A phenylalanine on one helix of the target, a fungal HPt domain-containing protein, meets side chains from two helices of a 64-residue minibinder. Around it lies a largely nonpolar surface bordered by charged residues.

The target sequence is: MDDDEEEREFSKSIVYDFFTQAESTFQKMDSNLEKKDLAQLSALGHFLKGSSATLGLTKVKDSCEKIQHFGAHKDGTGEKEEPDDEKCLKNCKETIKQAKAEFEEVEAALRKFYRDEGTAAPASS

The starting binder is: QLLAALMALHYRRGARGPAAYFLRIAMPEEALRELLREEGFSEEEIEEFFRDAEEYEREWRRSQ

Modelled complex:
């Protein structure tokens, strides 16, 4: 009872910090898309990949890994070179859109989870 | 992996629909099945987990 509630409060803190970090990172990605800065896009993808992996948000992590690879002049798997900057930028742009959608879906679910299971008032009235 | 494992634990402690739905949208199905096996779920329990996720998703979508 108290252990379950303490675990929810601890994980809620970690999750909400992640939401802030992810939002900031996506804003930096948008800025660096505009600047056509593939190296920064790769670094941002790598950073958010690590955060997402730690939480087990595997879809977001996989999309961030692709961003990391595209920013490093690779294809999505990281196995083949893609020297065309404009193709890499297009791939980054599309994948960032995907990552944002995946993030927004889990964010909504997690916010509802913590609202309903941790802090929701009784459904009496 | 930490949050995912905690959500599987929350599922077993009674937050079935919400935890199941979250994990299904957070992870590819194959990765989720592997996580659930590692957490000690039987194949029957895994199928029940996915049914709980589907039921919660329908209710969640109606509330959107």
């Amino acid at each position: 009872m108290d252990d379950d509630e303490e675990e929810r409060e601890f994980s809620k803190s970690i999750v909400y910090d992640f939401f802030t970090q992810a939002e900031s990172t996506f804003q930096k990605m948008d800025s660096n898309l505009e600047k056509k800065d593939l190296a920064q896009l790769s670094a941002l993808g790598h950073f958010l990949k690590g955060s997402s992996a730690t939480l087990g948000l595997t879809k977001v992590k996989d999309s961030c890994e692709k961003i990391q690879h595209f920013g490093a002049h690779k294809d999505g798997t990281g196995e083949k070179e893609e020297p065309d900057d404009e193709k890499c930028l297009k791939n980054c742009k599309e994948t960032i859109k995907q990552a944002k959608a995946e993030f927004e879906e889990v964010e909504a679910a997690l916010r509802k989870f913590y609202r309903d299971e941790g802090t929701a008032a009784p459904a009496s009235s | 992996q930490l949050l995912a494992a905690l959500m599987a634990l929350h599922y077993r402690r009674g937050a079935r629909g919400p935890a199941a739905y979250f994990l299904r949208i957070a992870m590819p199905e194959e990765a989720l099945r592997e996580l659930l096996r590692e957490e000690g779920f039987s194949e029957e329990e895994i199928e029940e987990f996915f049914r709980d996720a589907e039921e919660y998703e329908r209710e969640w979508r109606r509330s959107q």

That phenylalanine is the target's Phe113. Each round makes one substitution in the binder and compares the result with the current lead, the best design so far. All structures and effects described here come from computation, and none is measured by experiment.

Following Leu6→Met, how does the binder compare with the starting design in binding the target?

It is predicted to bind worse. Leu6, in the binder's first helix, only grazes the target's Ser11, whereas methionine lies against Glu7, Phe10 and Ser11. Binder Ala15 also gains contact with target Phe113. The added contacts do not explain the decline, and leucine stays.

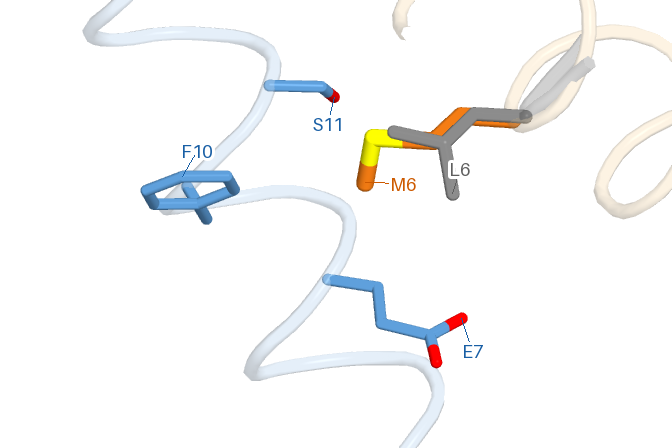
Leu6→Met is shown with the old side chain in gray, the new one in orange, and the target's Glu7, Phe10 and Ser11 in blue. These views use one predicted model apiece and draw its polar contacts as dashes; the discussion ignores those that don't recur across predictions.

In what direction, if any, does Met27→Leu move binding?

Sharply downward, by prediction. Met27, in the loop after the binder's second helix, rests on the target's Thr58; with leucine, the binder cannot be placed reliably. Both side chains are nonpolar, so the trouble may be leucine's shorter, branched shape.

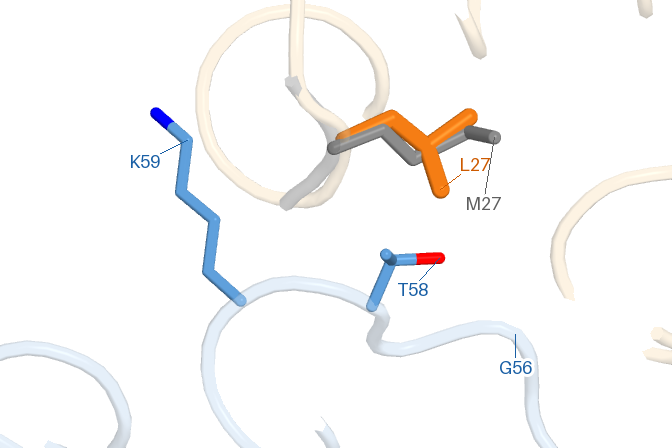
Met27→Leu is shown beside target Gly56, Thr58 and Lys59.

Is Pro18→Lys a gain or a loss for binding?

A large predicted loss. Pro18, in the binder's second helix, sits against the target's Phe113, and the lysine variant yields no trustworthy complex. A compact nonpolar ring probably suits that aromatic surface better than a long charged chain, and its rigidity may help too.

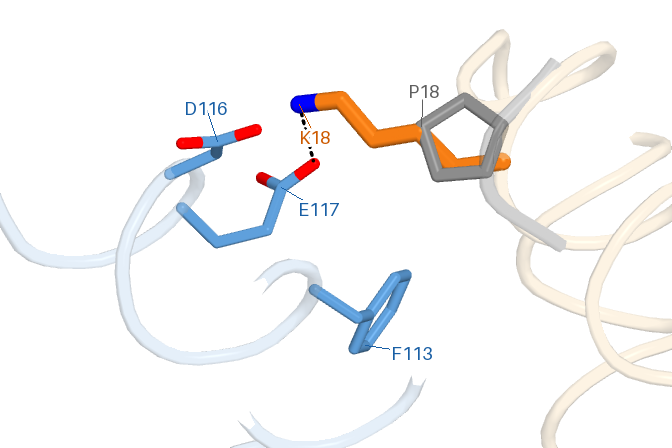
Pro18→Lys appears with target Phe113, Asp116 and Glu117.

If Ala26→Gly is made, is the result a stronger or weaker binder?

Much weaker, as modelled. At the end of the binder's second helix, Ala26 forms backbone hydrogen bonds with the backbone of target Thr58 and Lys59. Glycine could in principle make the same bonds, yet the binding mode becomes uncertain. Its flexibility may loosen the helix end that positions them.

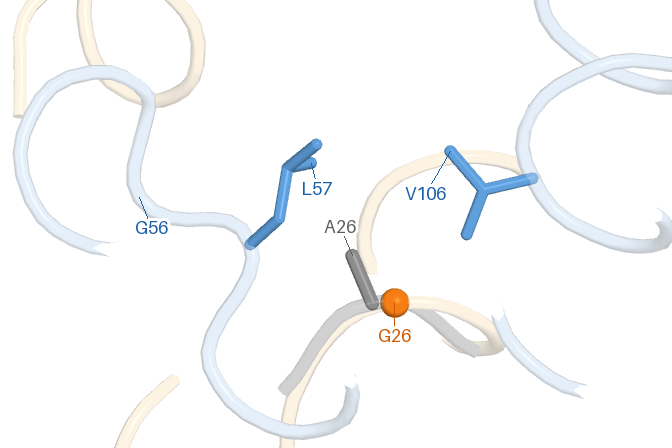
Ala26→Gly is drawn near target Gly56, Leu57 and Val106.

Weaker or stronger: the binder with Trp60→Phe?

Stronger, the prediction says, and it becomes the current lead. Trp60, in the binder's fourth helix, contacts the target's Ala108 and Lys112. Phenylalanine keeps both and adds Ala109. The smaller ring seems to settle more snugly onto the shallow surface formed by the two alanines.

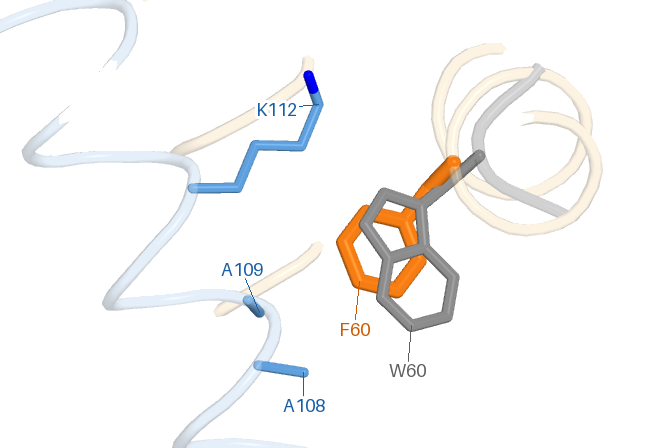
Trp60→Phe is shown with target Ala108, Ala109 and Lys112.

Following Arg13→Gln, how does the binder compare with the current lead?

It is expected to bind far worse. Arg13, in the binder's first helix, lies against the target's Asp4 and forms salt bridges with Asp4 and Glu7. Neutral glutamine offers just a hydrogen bond to Asp4, and binder His10 loses its own bond to that residue. This acidic edge appears to favor a positive charge.

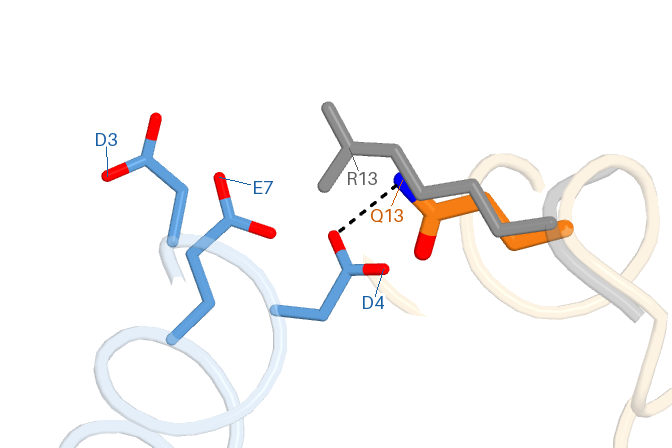
Arg13→Gln appears beside target Asp3, Asp4 and Glu7.

Which way, if any, does His10→Gln shift binding?

Predicted binding stays about where it is. His10, in the binder's first helix, hydrogen-bonds to target Asp4 and touches Arg8 and Phe113. Glutamine retains only the Phe113 contact, while binder Leu3 gains a backbone hydrogen bond to target Leu55. Histidine's extra contacts seem dispensable or offset, but the current lead is unchanged.

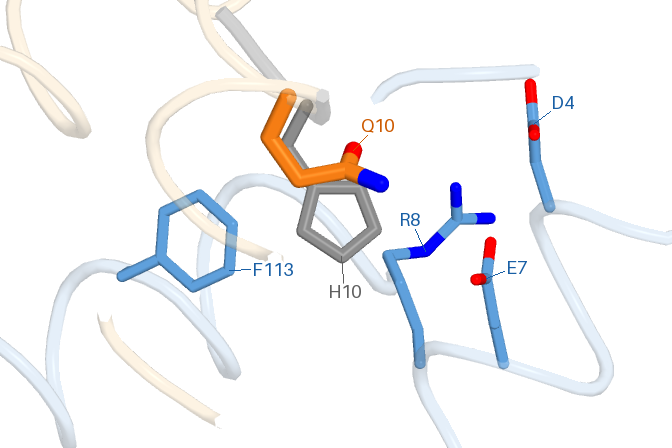
His10→Gln is drawn with target Asp4, Glu7, Arg8 and Phe113.

Does Ala15→Gly count as a gain or a loss?

A heavy loss in computed binding. Ala15, in the loop after the binder's first helix, leans on target Glu117, while glycine makes no lasting contact. Binder His10 also trades target Asp4 and Arg8 for a hydrogen bond to Glu117. Removing the methyl group may both cost packing and slacken the loop.

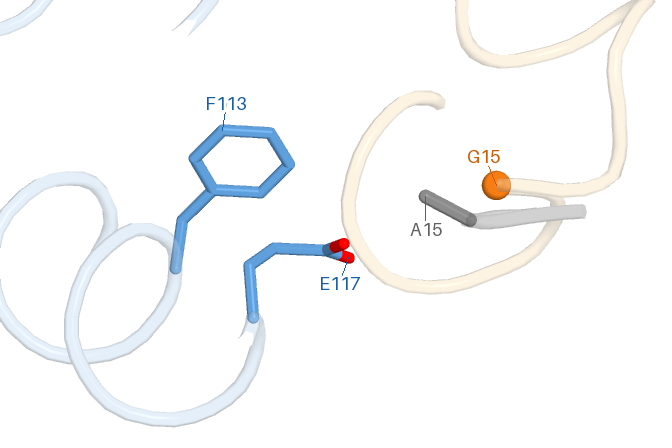
Ala15→Gly is shown near target Phe113 and Glu117.

With Ile25→Val in place, is the binder stronger or weaker?

Neither; it is predicted to be comparable, and isoleucine stays. From the binder's second helix, either side chain reaches the target's Glu105 and Val106, so isoleucine's extra carbon seems to add little. Binder His10 loses its hydrogen bond to target Asp4 without evident cost.

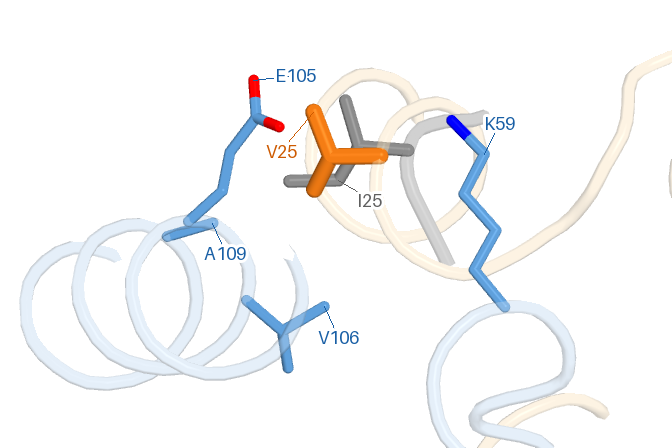
Ile25→Val appears among target Lys59, Glu105, Val106 and Ala109.

Weaker or stronger: the binder with Leu9→Val?

Neither, as modelled, so the substitution is not kept. Leu9, in the binder's first helix, merely brushes the target's Glu7, and valine has no consistent partner. There is apparently little to lose at this fringe of the interface.

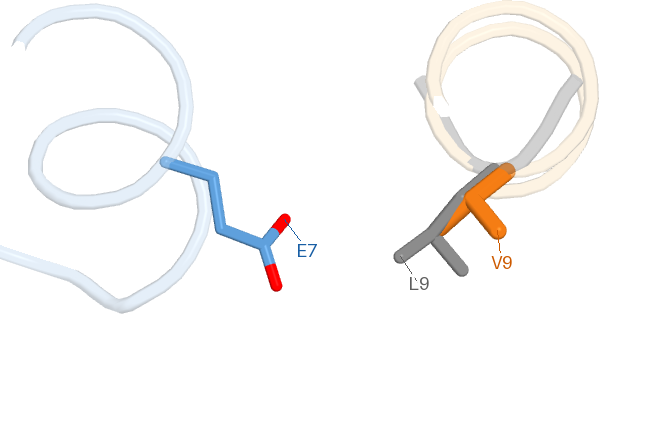
Leu9→Val is drawn beside target Glu7.

After Ala26→Trp, how does binding compare with that of the current lead?

It is predicted to be far worse. Binder Ala26 holds its backbone against target Thr58 and Lys59, and with tryptophan no dependable bound arrangement emerges. So close an approach probably leaves no room for a bulky ring. Together with the glycine round, this suggests a need for a small residue that also supports the helix.

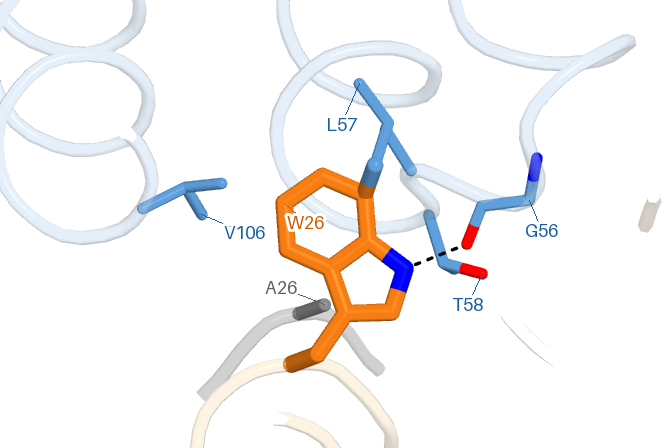
Ala26→Trp is shown with target Gly56, Leu57, Thr58 and Val106.

In what direction, if any, does Leu9→Tyr move binding?

In no clear direction, by prediction, and leucine remains. Where leucine skims the target's Glu7, tyrosine lies against Asp4 and hydrogen-bonds to it, and binder Leu3 gains a backbone bond to target Leu55. However, binder His10 loses its bond to Asp4, and binder Arg13 its salt bridge to Glu7. The gains and losses plausibly cancel.

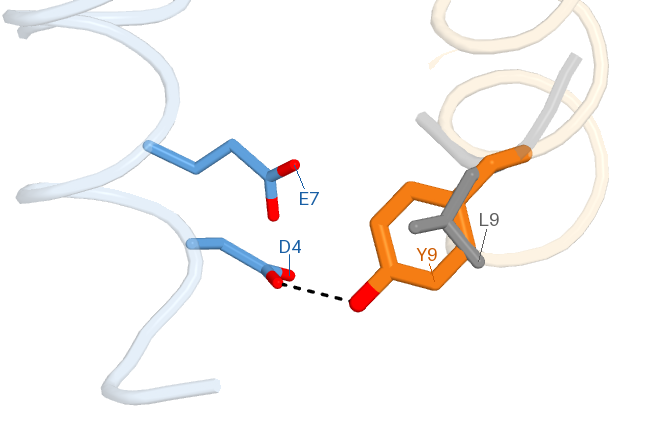
Leu9→Tyr appears near target Asp4 and Glu7.

Is Met7→Ile a gain or a loss for binding?

A large loss is expected. Met7 reaches from the binder's first helix to the target's Phe113, and isoleucine leaves the binder's placement in doubt. Methionine's flexible, sulfur-bearing chain fits well against aromatic rings; isoleucine, branched next to the backbone, may be unable to follow the same path.

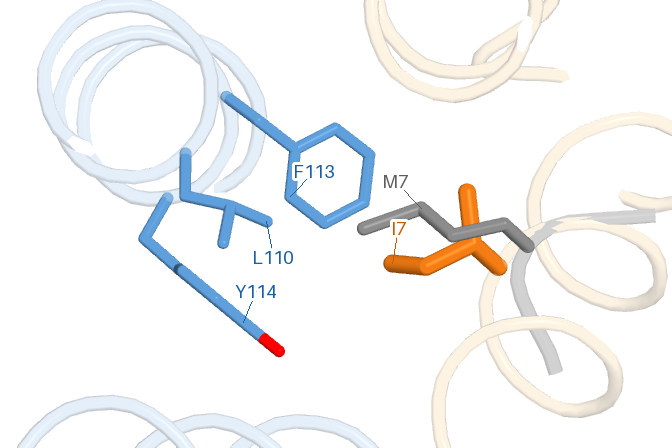
Met7→Ile is drawn with target Leu110, Phe113 and Tyr114.

If Phe60→Ile is made, is the result stronger or weaker?

Much weaker in predicted binding. Binder Phe60 covers the target's Ala108, Ala109 and Lys112, whereas isoleucine keeps only a faint touch on Lys112. Since both tryptophan and phenylalanine pack here, the patch seems to call for the reach and flat face of an aromatic ring.

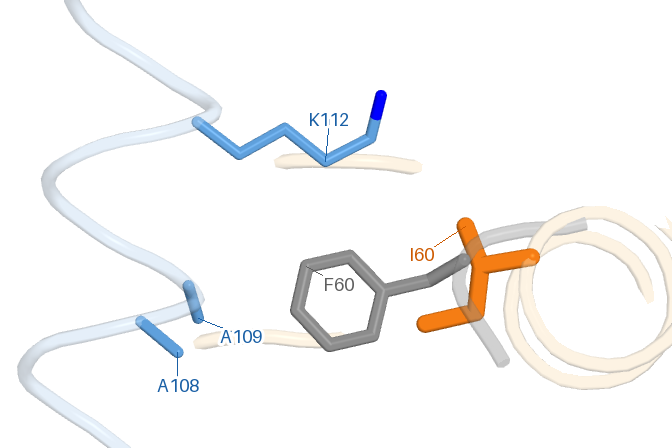
Phe60→Ile is shown beside target Ala108, Ala109 and Lys112.

Weaker or stronger: the binder with Leu3→Arg?

Far weaker, as computed. Leu3, early in the binder's first helix, nestles among the target's Val15, Leu55 and Leu110. Arginine keeps only Leu55 and adds a hydrogen bond to target Ser11. Hydrogen bonds from binder Gln1 to target Thr54 and from binder His10 to target Asp4 also disappear. A new polar bond probably cannot repay the cost of putting a charge into a hydrophobic cluster.

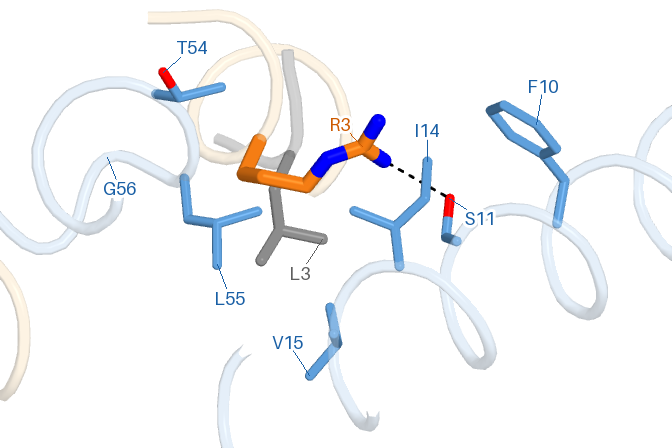
Leu3→Arg appears with target residues including Ser11, Val15, Thr54 and Leu55.

Following Leu2→Met, how does the binder compare with the current lead?

It is predicted to bind better, and the substitution is carried forward alongside Phe60. Leu2, at the start of the binder's first helix, makes only glancing contact with target Thr54 going into this round. Methionine reaches target Ile14 and has a backbone hydrogen bond to Thr54. Its longer chain likely finds nonpolar surface that leucine misses, outweighing the lost bond from binder His10 to target Asp4.

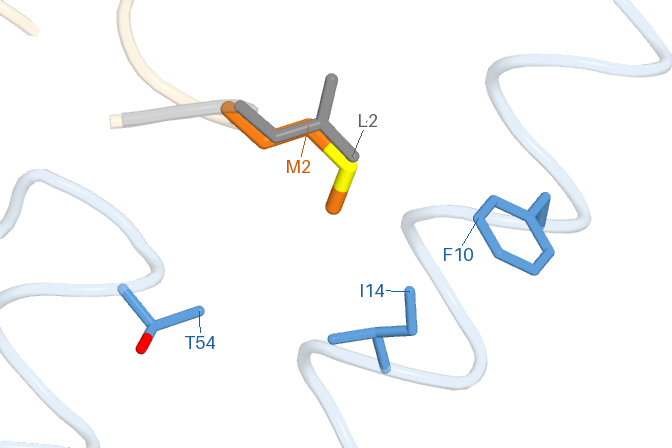
Leu2→Met is drawn near target Phe10, Ile14 and Thr54.

Which way, if any, does Met27→Tyr move binding?

Steeply downward, in the model. Binder Met27 lies against the target's Thr58, but the tyrosine variant finds no convincing position on the target. With leucine also faring badly, this loop site seems to need methionine's slim, adaptable chain, though the contacts alone cannot establish why.

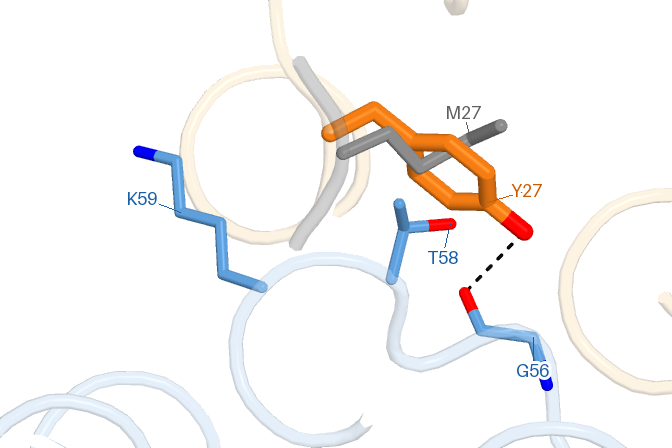
Met27→Tyr is shown with target Gly56, Thr58 and Lys59.

Does Pro28→Ser bring a gain or a loss?

A predicted gain in binding, and it is kept. Pro28, in the same binder loop, rests against the target's Thr58 and Lys59. Serine replaces that packing with a hydrogen bond to Thr58 involving the backbone. Binder Arg24 gains a similar bond to Lys59, binder Ala31 meets Thr58, and binder His10 regains its bond to target Asp4. Freed from proline's ring, the loop may fit the target more closely.

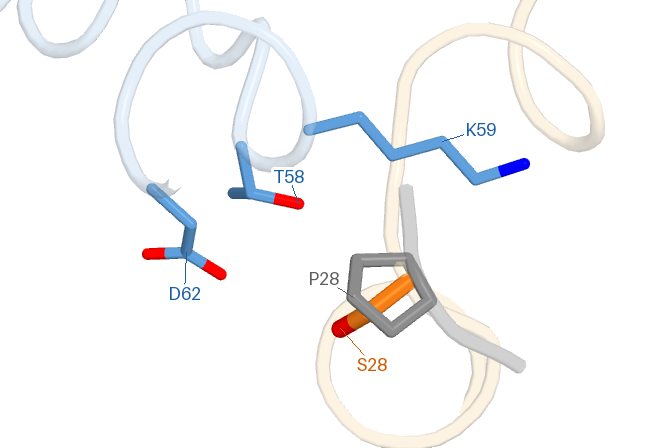
Pro28→Ser appears beside target Thr58, Lys59 and Asp62.

Which design comes out best overall?

The one carrying Leu2→Met, Pro28→Ser and Trp60→Phe. It is predicted to bind far better than the start, with a confidently modelled interface that also includes a salt bridge from binder Arg61 to target Glu105.

Its sequence is: QMLAALMALHYRRGARGPAAYFLRIAMSEEALRELLREEGFSEEEIEEFFRDAEEYEREFRRSQ

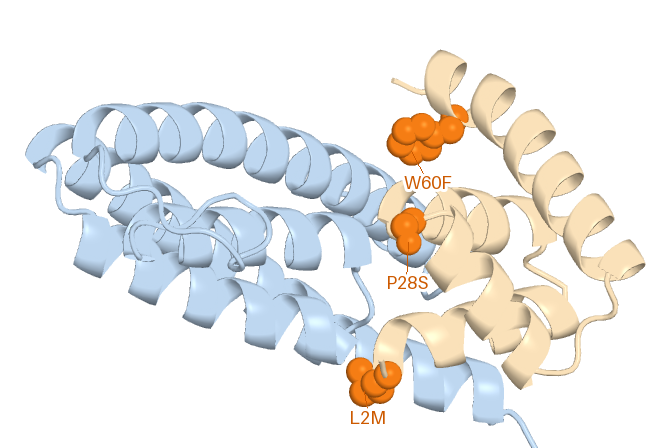
The whole final complex shows the target in pale blue and the binder in pale orange, with the side chains of Met2, Ser28 and Phe60 as orange spheres.

What does this target want from a binder?

The predictions favor nonpolar side chains of particular shapes. Binder Leu3 suits the target's Val15, Leu55 and Leu110, and binder Met2 extends that packing to target Ile14. The target's Phe113 is well served by the binder's Met7 and Pro18, and its patch at Ala108 and Ala109 by an aromatic ring at binder position 60, preferably phenylalanine. The binder's Tyr21 and Phe22 add further packing, though no round tests them.

Around the target's Thr58 and Lys59, the predictions favor a close backbone fit, with a small alanine at binder position 26, a flexible methionine at 27 and serine over proline at 28. Near the target's acidic Asp4 and Glu7, they favor the positive charge of binder Arg13.

Binder positions 9, 10 and 25 tolerate the substitutions tried, and position 6 shows that extra contacts need not help. The predictions argue against charge at positions 3 and 18, a neutral residue at 13, glycine at 15 or 26, bulky rings at 26 or 27, and branched aliphatic replacements at 7, 27 or 60, however conservative some of these look.